Substitutions in a nanobody directed at a DUF4911 domain-containing protein

The target, from unclassified Bdellovibrionales: MVSAIKKIIRVRKEDSAYVYFILESYEGITSYSTLDHRSGALYRDLELSIPPDFLSETEALLERLGDLVHELPAGAGDSAASGSG

The starting nanobody: QVQLVESGGRLVQTGGSLRLSCAASGDEALSANMGWFRQAPGKEREFVAAIVRRRGRTYYADSVAGRFTISRDNAKNTVALQMNSLKPEDTAIYYCAALPARYISPFSFYWGQGTQVTVSS

Backbone model:
Amino acid sequence: MVSAIKKIIRVRKEDSAYVYFILESYEGITSYSTLDHRSGALYRDLELSIPPDFLSETEALLERLGDLVHELPAGAGDSAASGSG
Amino acid sequence: QVQLVESGGRLVQTGGSLRLSCAASGDEALSANMGWFRQAPGKEREFVAAIVRRRGRTYYADSVAGRFTISRDNAKNTVALQMNSLKPEDTAIYYCAALPARYISPFSFYWGQGTQVTVSS
């Protein structure tokens, strides 16, 4: 069994609808889940679940999104923010 | 391949309504997620709305949420943008866009020629 690779990305609220549209178009390559946010937050956090075979394609996608997405470092908010799973 | 033809852009008064239509054809048209973008004079093209083929989910830019509605007629391969409560800030060239559900390369959008919407005070 090969586990999916997890990445957390942060996008601005104003860009989130576009980023969701892009990610929905790539659902066969990578999947995403929206993470909790406070009412009124100016950002949205997404967890990507990336099959290893599609890591390169997913990284290319994130590079093309450029300044719209900010990958959060491993451990930066993972244990406290992702307690629900 | 996807070919896109927009229609419906015209001059309307503030507070008015307008419906844009986009006809899609080509061998990838049924599988593409569809959206609308717009470009105002002196500004970059910006996302307006999208409809995903699977599940029919819709996404809207904050500036149009609650005023615009995107819909898709799968039988005719058309996508419409119903624009209500129009404001002068909505003045732009509106472009239909198609993004095939499975990417061939990142951001392989197909674009229409654009249709002008002008909202007068």

The site was largely helical. One stretch of the target presented Lys13, Ala17, Tyr18, Tyr20, Phe21, Ile22, Glu24, Ser25 and Tyr26, and another presented Glu57, Ala60, Leu61 and Arg64. Loop residues Glu27 and Ile29 and the strand residue Tyr32 completed the surface. The binder's CDR2 lay mainly around target Glu24, its CDR3 reached across both stretches, and its framework residues Phe37 and Phe47 rested against target Tyr18 and Phe21.

All structures and binding outcomes here were computed, not measured in the lab. Numbering runs sequentially along each chain and follows no antibody scheme. Each mutant was built on, and compared with, the best design up to that point, called the incumbent.

Within the binder, the CDR1 substitution p.Asn33Trp greatly decreased predicted affinity. Asn33 had packed on target Phe21 and hydrogen-bonded to target Ser25, whereas the mutant could not be placed on the target with confidence. The bulky indole probably had too little room in a spot that suited a short polar group.

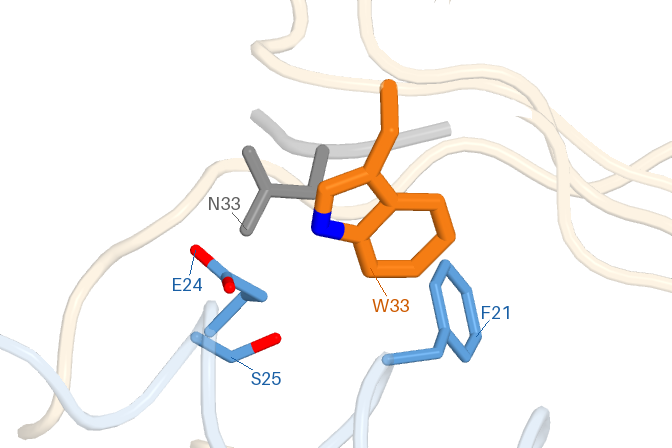
The p.Asn33Trp substitution near target Phe21, Glu24 and Ser25, with the old side chain gray, the new one orange and target residues blue. Dashes in these pictures mark polar contacts in a single prediction; only those that persist from model to model count as bonds in the text.

The CDR2 pair p.Arg54Tyr and p.Tyr59Arg, when compared with the incumbent, produced looser predicted binding. Tyr54 made no lasting contact in place of the salt bridge to target Glu27. Arg59 formed a salt bridge with target Glu24 and kept contact with Tyr20 and Tyr32, but gave up the ring's packing on Ala17 and Glu24. The new charge pair apparently did not repay the losses, though neither substitution was tested alone.

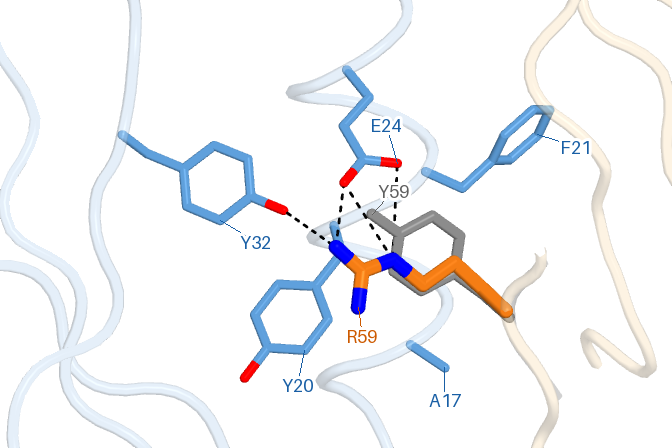
The p.Tyr59Arg substitution beside target Ala17, Tyr20, Glu24 and Tyr32.

The predicted effect of p.Val52Gly in CDR2 with p.Tyr103Gly in CDR3 was weaker binding. Gly52 only grazed target Glu24, against which valine had packed, and Gly103 lost the tyrosine's contacts with target Tyr26, Ile29 and Glu57. Binder Arg57 also lost its salt bridge to Glu24. Glycine removes packing surface and frees the backbone, so either loop might have become less settled.

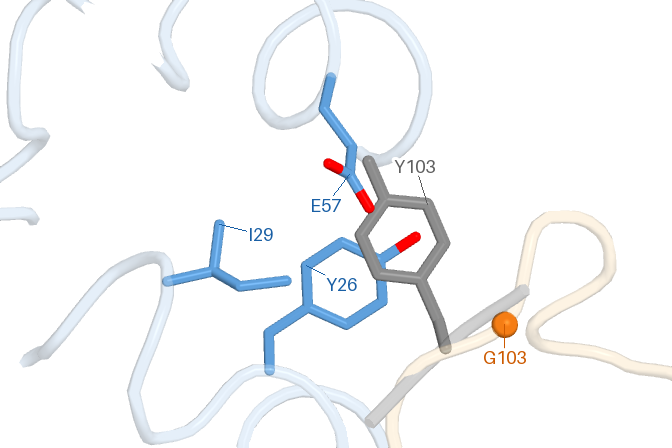
The p.Tyr103Gly substitution near target Tyr26, Ile29 and Glu57.

The binder bearing p.Ser105Ala and p.Phe109Tyr, both in CDR3, was predicted to underperform the incumbent. Ser105 had made a backbone hydrogen bond to target Tyr26, and Phe109 had packed on target Phe21 and Ile22. No reliable arrangement emerged for the mutant. Alanine can still make backbone bonds, which cast some suspicion on the hydroxyl added to a nonpolar contact, but the pair could not settle the question.

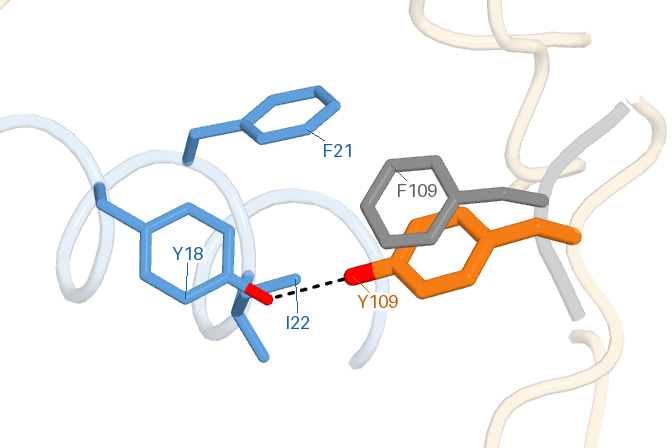
The p.Phe109Tyr substitution beside target Tyr18, Phe21 and Ile22.

Following p.Leu99Tyr and p.Phe107Trp in CDR3, predicted affinity fell sharply relative to the incumbent. Leu99 had packed on target Phe21 and Ser25, while Phe107 had nestled among target Ile22, Leu61, Arg64 and Leu65. The mutant had no dependable modelled position. Both substitutions enlarged side chains already in close contact, so crowding at either was plausible.

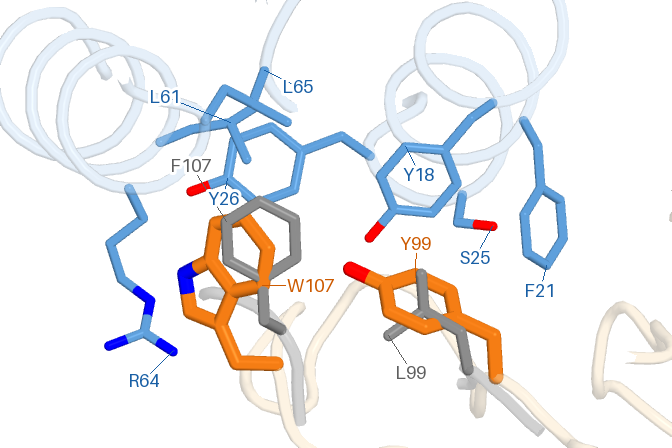
The p.Phe107Trp and p.Leu99Tyr substitutions among target Tyr18, Phe21, Ser25, Tyr26, Leu61, Arg64 and Leu65.

The CDR1 change p.Asn33Asp did not appreciably alter predicted affinity, and the incumbent stayed. Aspartate, nearly identical to asparagine in shape, kept both the packing on target Phe21 and the hydrogen bond to Ser25. Together with the tryptophan result, this suggested that size mattered more than charge here.

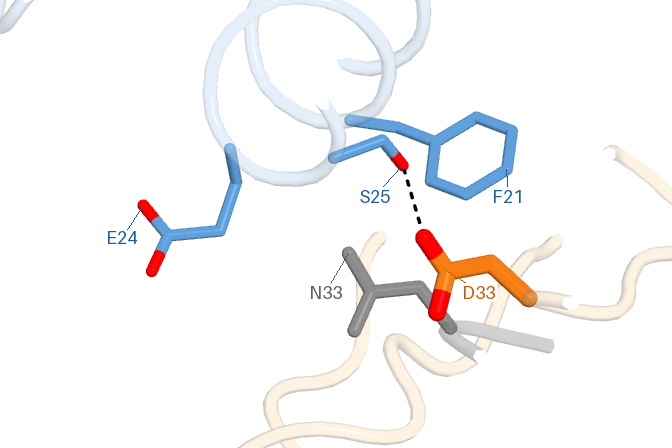
The p.Asn33Asp substitution near target Phe21, Glu24 and Ser25.

Combining p.Arg54Asn in CDR2 with p.Phe109Val in CDR3 produced far looser predicted binding than the incumbent's. The complex could not be modelled confidently. Asparagine lacks the charge that had paired with target Glu27, and valine probably could not span Phe21 and Ile22 as the ring had. Their separate costs remained unknown.

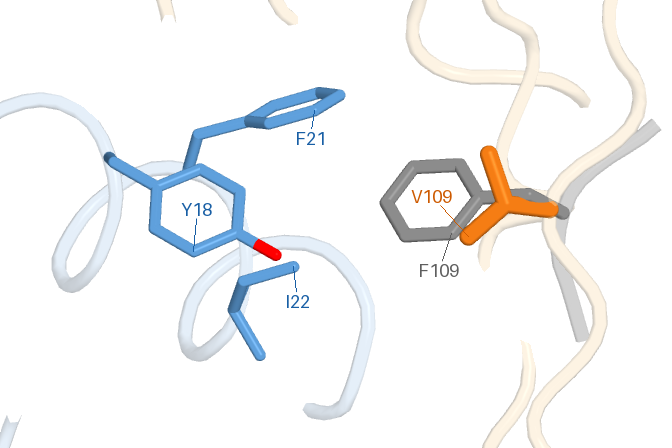
The p.Phe109Val substitution beside target Tyr18, Phe21 and Ile22.

The expected effect of p.Ala50Phe in CDR2 was much weaker binding. The alanine methyl had packed directly on target Phe21, and with a ring in its place no convincing complex was found. An aromatic partner can look attractive opposite phenylalanine, but the target's own ring seemed already to fill the space.

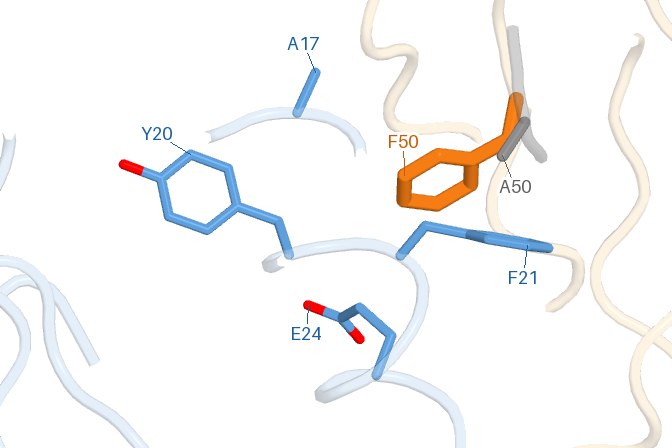
The p.Ala50Phe substitution near target Ala17, Tyr20, Phe21 and Glu24.

The binder bearing p.Tyr103Glu in CDR3 was predicted to perform like the incumbent and was not retained. Tyrosine had packed on target Tyr26, Ile29 and Glu57, while glutamate merely brushed Tyr26. That a charged residue could replace the ring at no evident cost implied that those contacts contributed little.

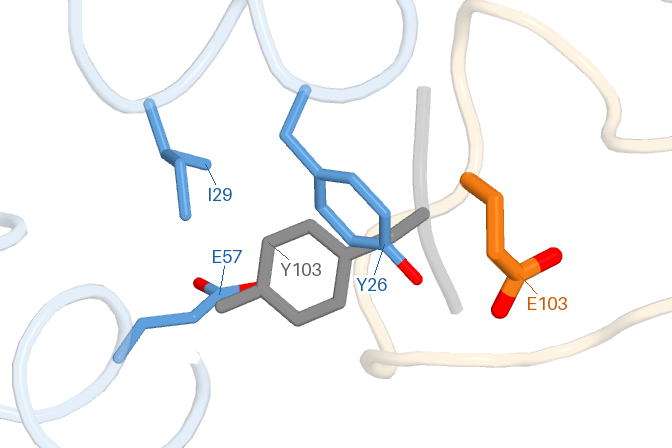
The p.Tyr103Glu substitution near target Tyr26, Ile29 and Glu57.

Following p.Pro106Asp in CDR3, predicted affinity increased, and this mutant became the incumbent. Proline had packed on target Arg64 and hydrogen-bonded to it through the backbone, whereas aspartate formed a salt bridge with it. Neighbouring binder Phe107 gained packing on target Tyr26 and a backbone hydrogen bond to Arg64. Complementary charge and release from proline's rigid geometry could both have helped, despite some lost contacts elsewhere.

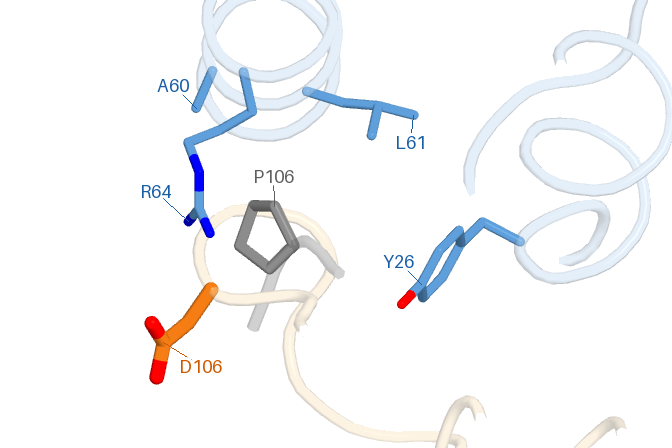
The p.Pro106Asp substitution near target Tyr26, Ala60, Leu61 and Arg64.

On this background, the p.Tyr103Gly change left predicted affinity about the same and was not kept. Tyr103 by now only skimmed target Tyr26, as did glycine. This pointed toward p.Val52Gly as the costly half of the earlier glycine pair, although the backgrounds differed.

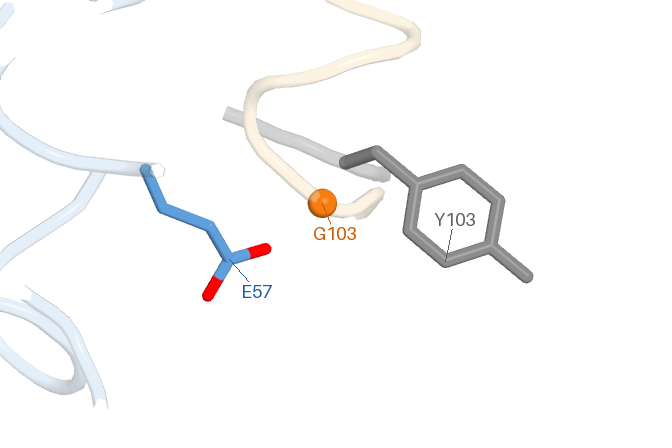
The p.Tyr103Gly substitution near target Glu57.

The CDR3 substitution p.Ile104Val produced tighter predicted binding than the incumbent's and was carried forward. Isoleucine had packed on target Tyr26, Ile29, Glu57 and Leu61. Valine exchanged Ile29 for Ala60 and added backbone hydrogen bonds to target Glu57 and Arg64. Being one carbon smaller, it may have let the loop settle closer to the helix while preserving a branched, nonpolar contact.

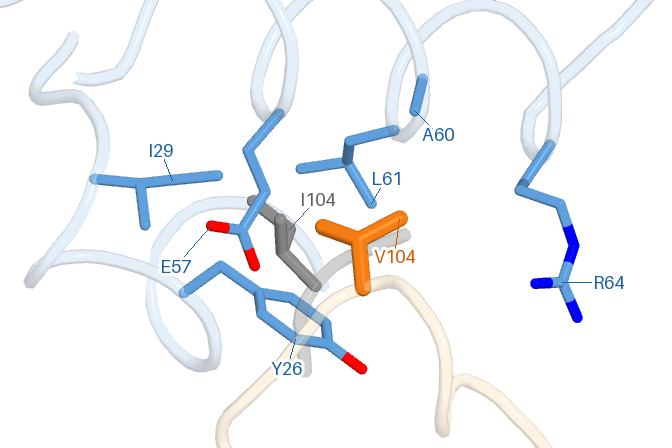
The p.Ile104Val substitution among target Tyr26, Ile29, Glu57, Ala60, Leu61 and Arg64.

With p.Arg57Asn in CDR2, binding was expected to be neither stronger nor weaker, and arginine stayed. Its salt bridge with target Glu24 gave way to a marginal contact, while binder Leu99 gained packing on target Phe21. A salt bridge competes with solvation by water, which may explain why this one was dispensable.

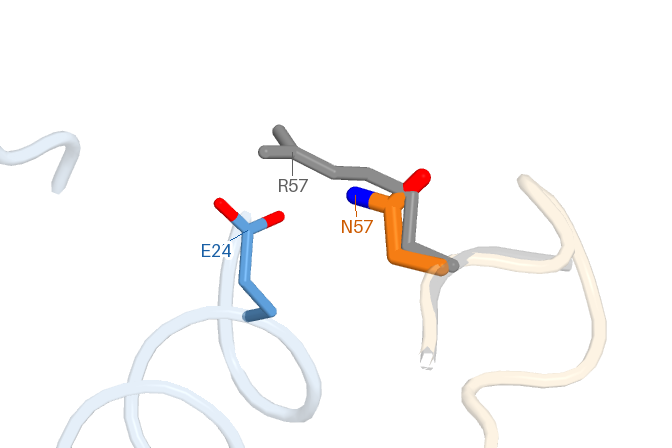
The p.Arg57Asn substitution beside target Glu24.

The binder bearing p.Val104Thr in CDR3 underperformed the incumbent in the prediction. Threonine only grazed target Tyr26, Ile29 and Glu57, losing both valine's packing and its backbone hydrogen bonds. The two residues are nearly the same shape, with a hydroxyl in place of a methyl, so the patch around target Tyr26 and Leu61 appeared to need nonpolar character as well as fit.

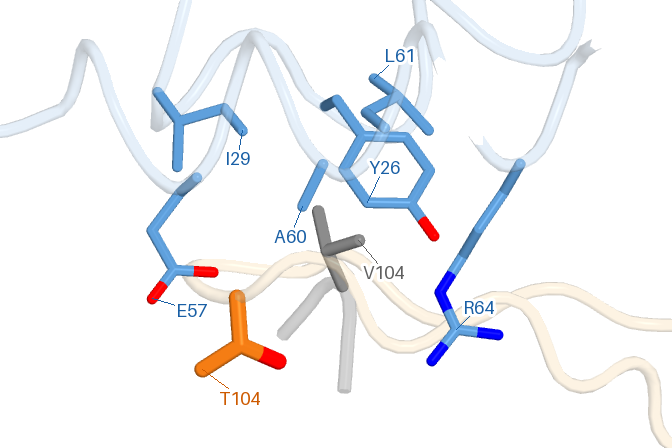
The p.Val104Thr substitution among target Tyr26, Ile29, Glu57, Ala60, Leu61 and Arg64.

Following p.Tyr59His in CDR2 and p.Tyr103Leu in CDR3, predicted affinity rose, and both passed into the new incumbent. His59 kept the tyrosine's packing on target Ala17, Tyr20 and Phe21, and hydrogen-bonded to Glu24 where the incumbent's tyrosine had only packed. Leu103 hardly met target Tyr26, much like its predecessor. A compact ring able to donate a hydrogen bond offered a plausible explanation, but neither substitution was isolated.

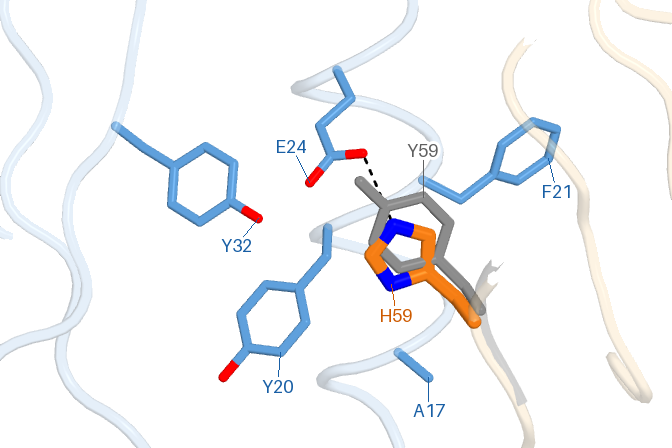
The p.Tyr59His substitution beside target Ala17, Tyr20, Phe21, Glu24 and Tyr32.

Within CDR2, p.Ala50Ile together with p.His59Phe greatly decreased predicted affinity. The mutant's placement was too uncertain to read contacts from. Isoleucine added bulk opposite target Phe21, and phenylalanine could not supply histidine's hydrogen bond to target Glu24. Crowding would agree with the p.Ala50Phe result, though both changes might have contributed.

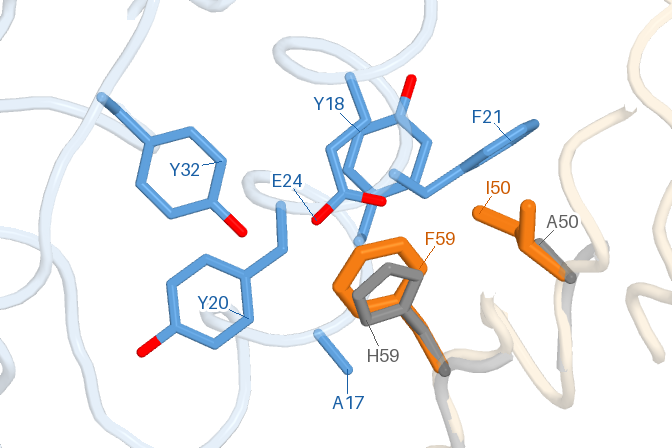
The p.His59Phe and p.Ala50Ile substitutions, laid onto the earlier design's pose, near target Ala17, Tyr18, Tyr20, Phe21, Glu24 and Tyr32.

In CDR3, p.Phe109Leu produced looser modelled binding than the incumbent's. Phenylalanine had packed on target Tyr18, Phe21 and Ile22, but leucine retained only a glancing contact with Tyr18. Hydrophobicity alone seemed insufficient without the reach and flat face of the ring.

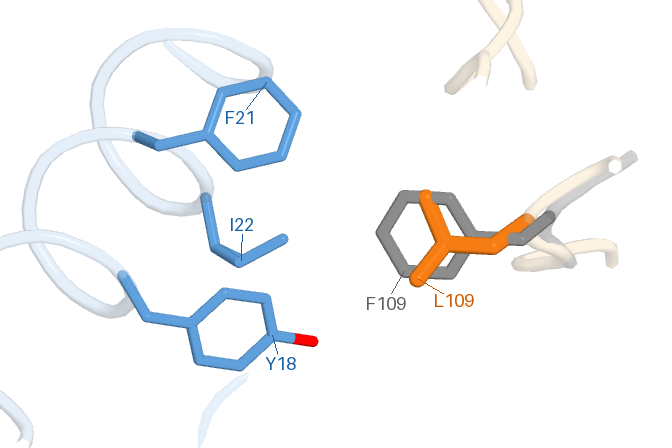
The p.Phe109Leu substitution beside target Tyr18, Phe21 and Ile22.

The predicted effect of p.Phe109Tyr, this time alone, was weaker binding. Tyrosine packed on target Tyr18 and hydrogen-bonded to it, but lost Phe21 and Ile22. Satisfying the hydroxyl may have drawn the ring away from its nonpolar partners. This substitution could therefore have accounted for at least part of the earlier loss alongside p.Ser105Ala.

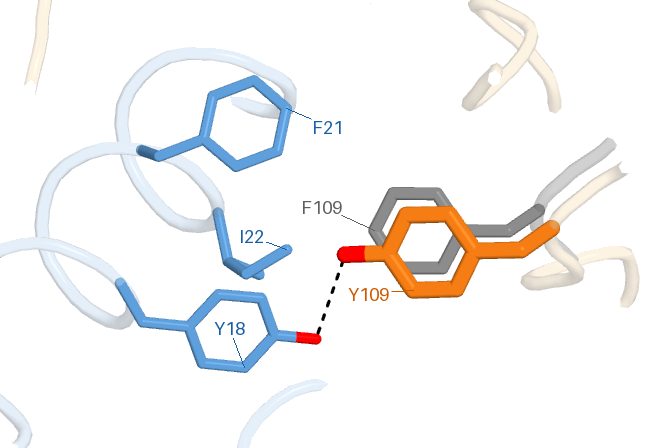
The p.Phe109Tyr substitution beside target Tyr18, Phe21 and Ile22.

The binder bearing p.Ala50Val in CDR2 was predicted to underperform the incumbent by a wide margin. Where alanine had sat against target Phe21, even two extra carbons left no trustworthy complex. With the phenylalanine and isoleucine mutants, this supported a strict size limit.

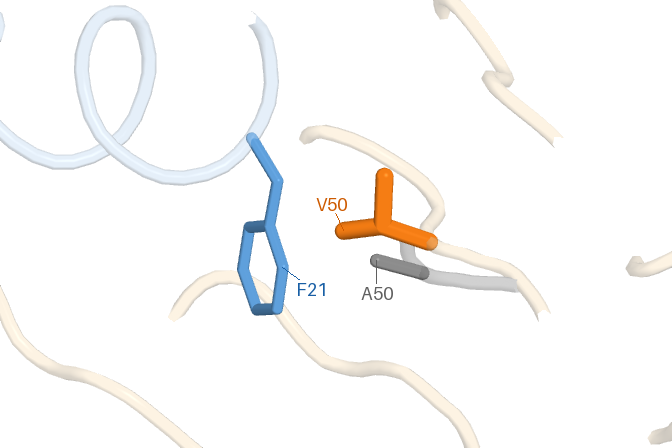
The p.Ala50Val substitution beside target Phe21.

The best design overall carried p.Tyr59His, p.Tyr103Leu, p.Ile104Val and p.Pro106Asp. It was predicted to bind far better than the starting nanobody, with a confidently modelled interface.

Its sequence was: QVQLVESGGRLVQTGGSLRLSCAASGDEALSANMGWFRQAPGKEREFVAAIVRRRGRTHYADSVAGRFTISRDNAKNTVALQMNSLKPEDTAIYYCAALPARLVSDFSFYWGQGTQVTVSS

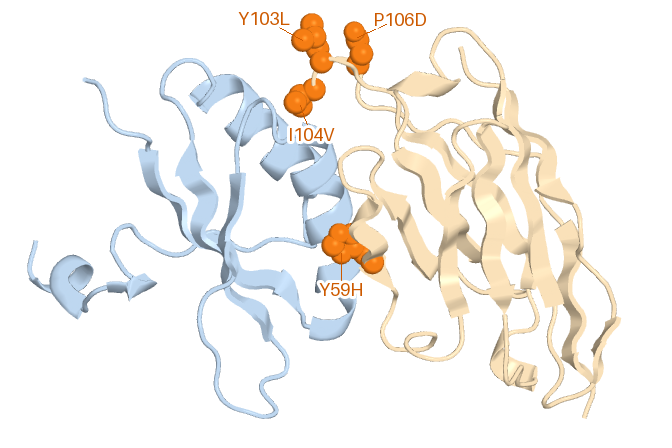
The whole final complex, with the target pale blue, the binder pale orange and the side chains that differ from the start as orange spheres.

The predictions favored a close fit around target Phe21, with alanine at binder position 50, a short polar residue at 33 and phenylalanine at 109. Binder Phe47 and Leu99 completed that packing. Toward target Tyr26, Leu61 and Arg64, they favored a small, branched, nonpolar side chain at 104, with Phe107 packed alongside. Aspartate was preferred to proline at 106, although its salt bridge did not persist in the final model, where target Arg64 bonded to the backbone of binder residues 104 and 105. Histidine at 59 appeared well suited to pack on target Ala17 and Tyr20 while bonding to Glu24, and Val52 beside Glu24 seemed worth keeping. Binder position 103 was tolerant, and 57 did not need its charge.

The changes to avoid, by these predictions, were added bulk at binder position 50, a large ring at 33, a polar group at 104, joint enlargement of 99 and 107, and either a smaller side chain or an added hydroxyl at 109.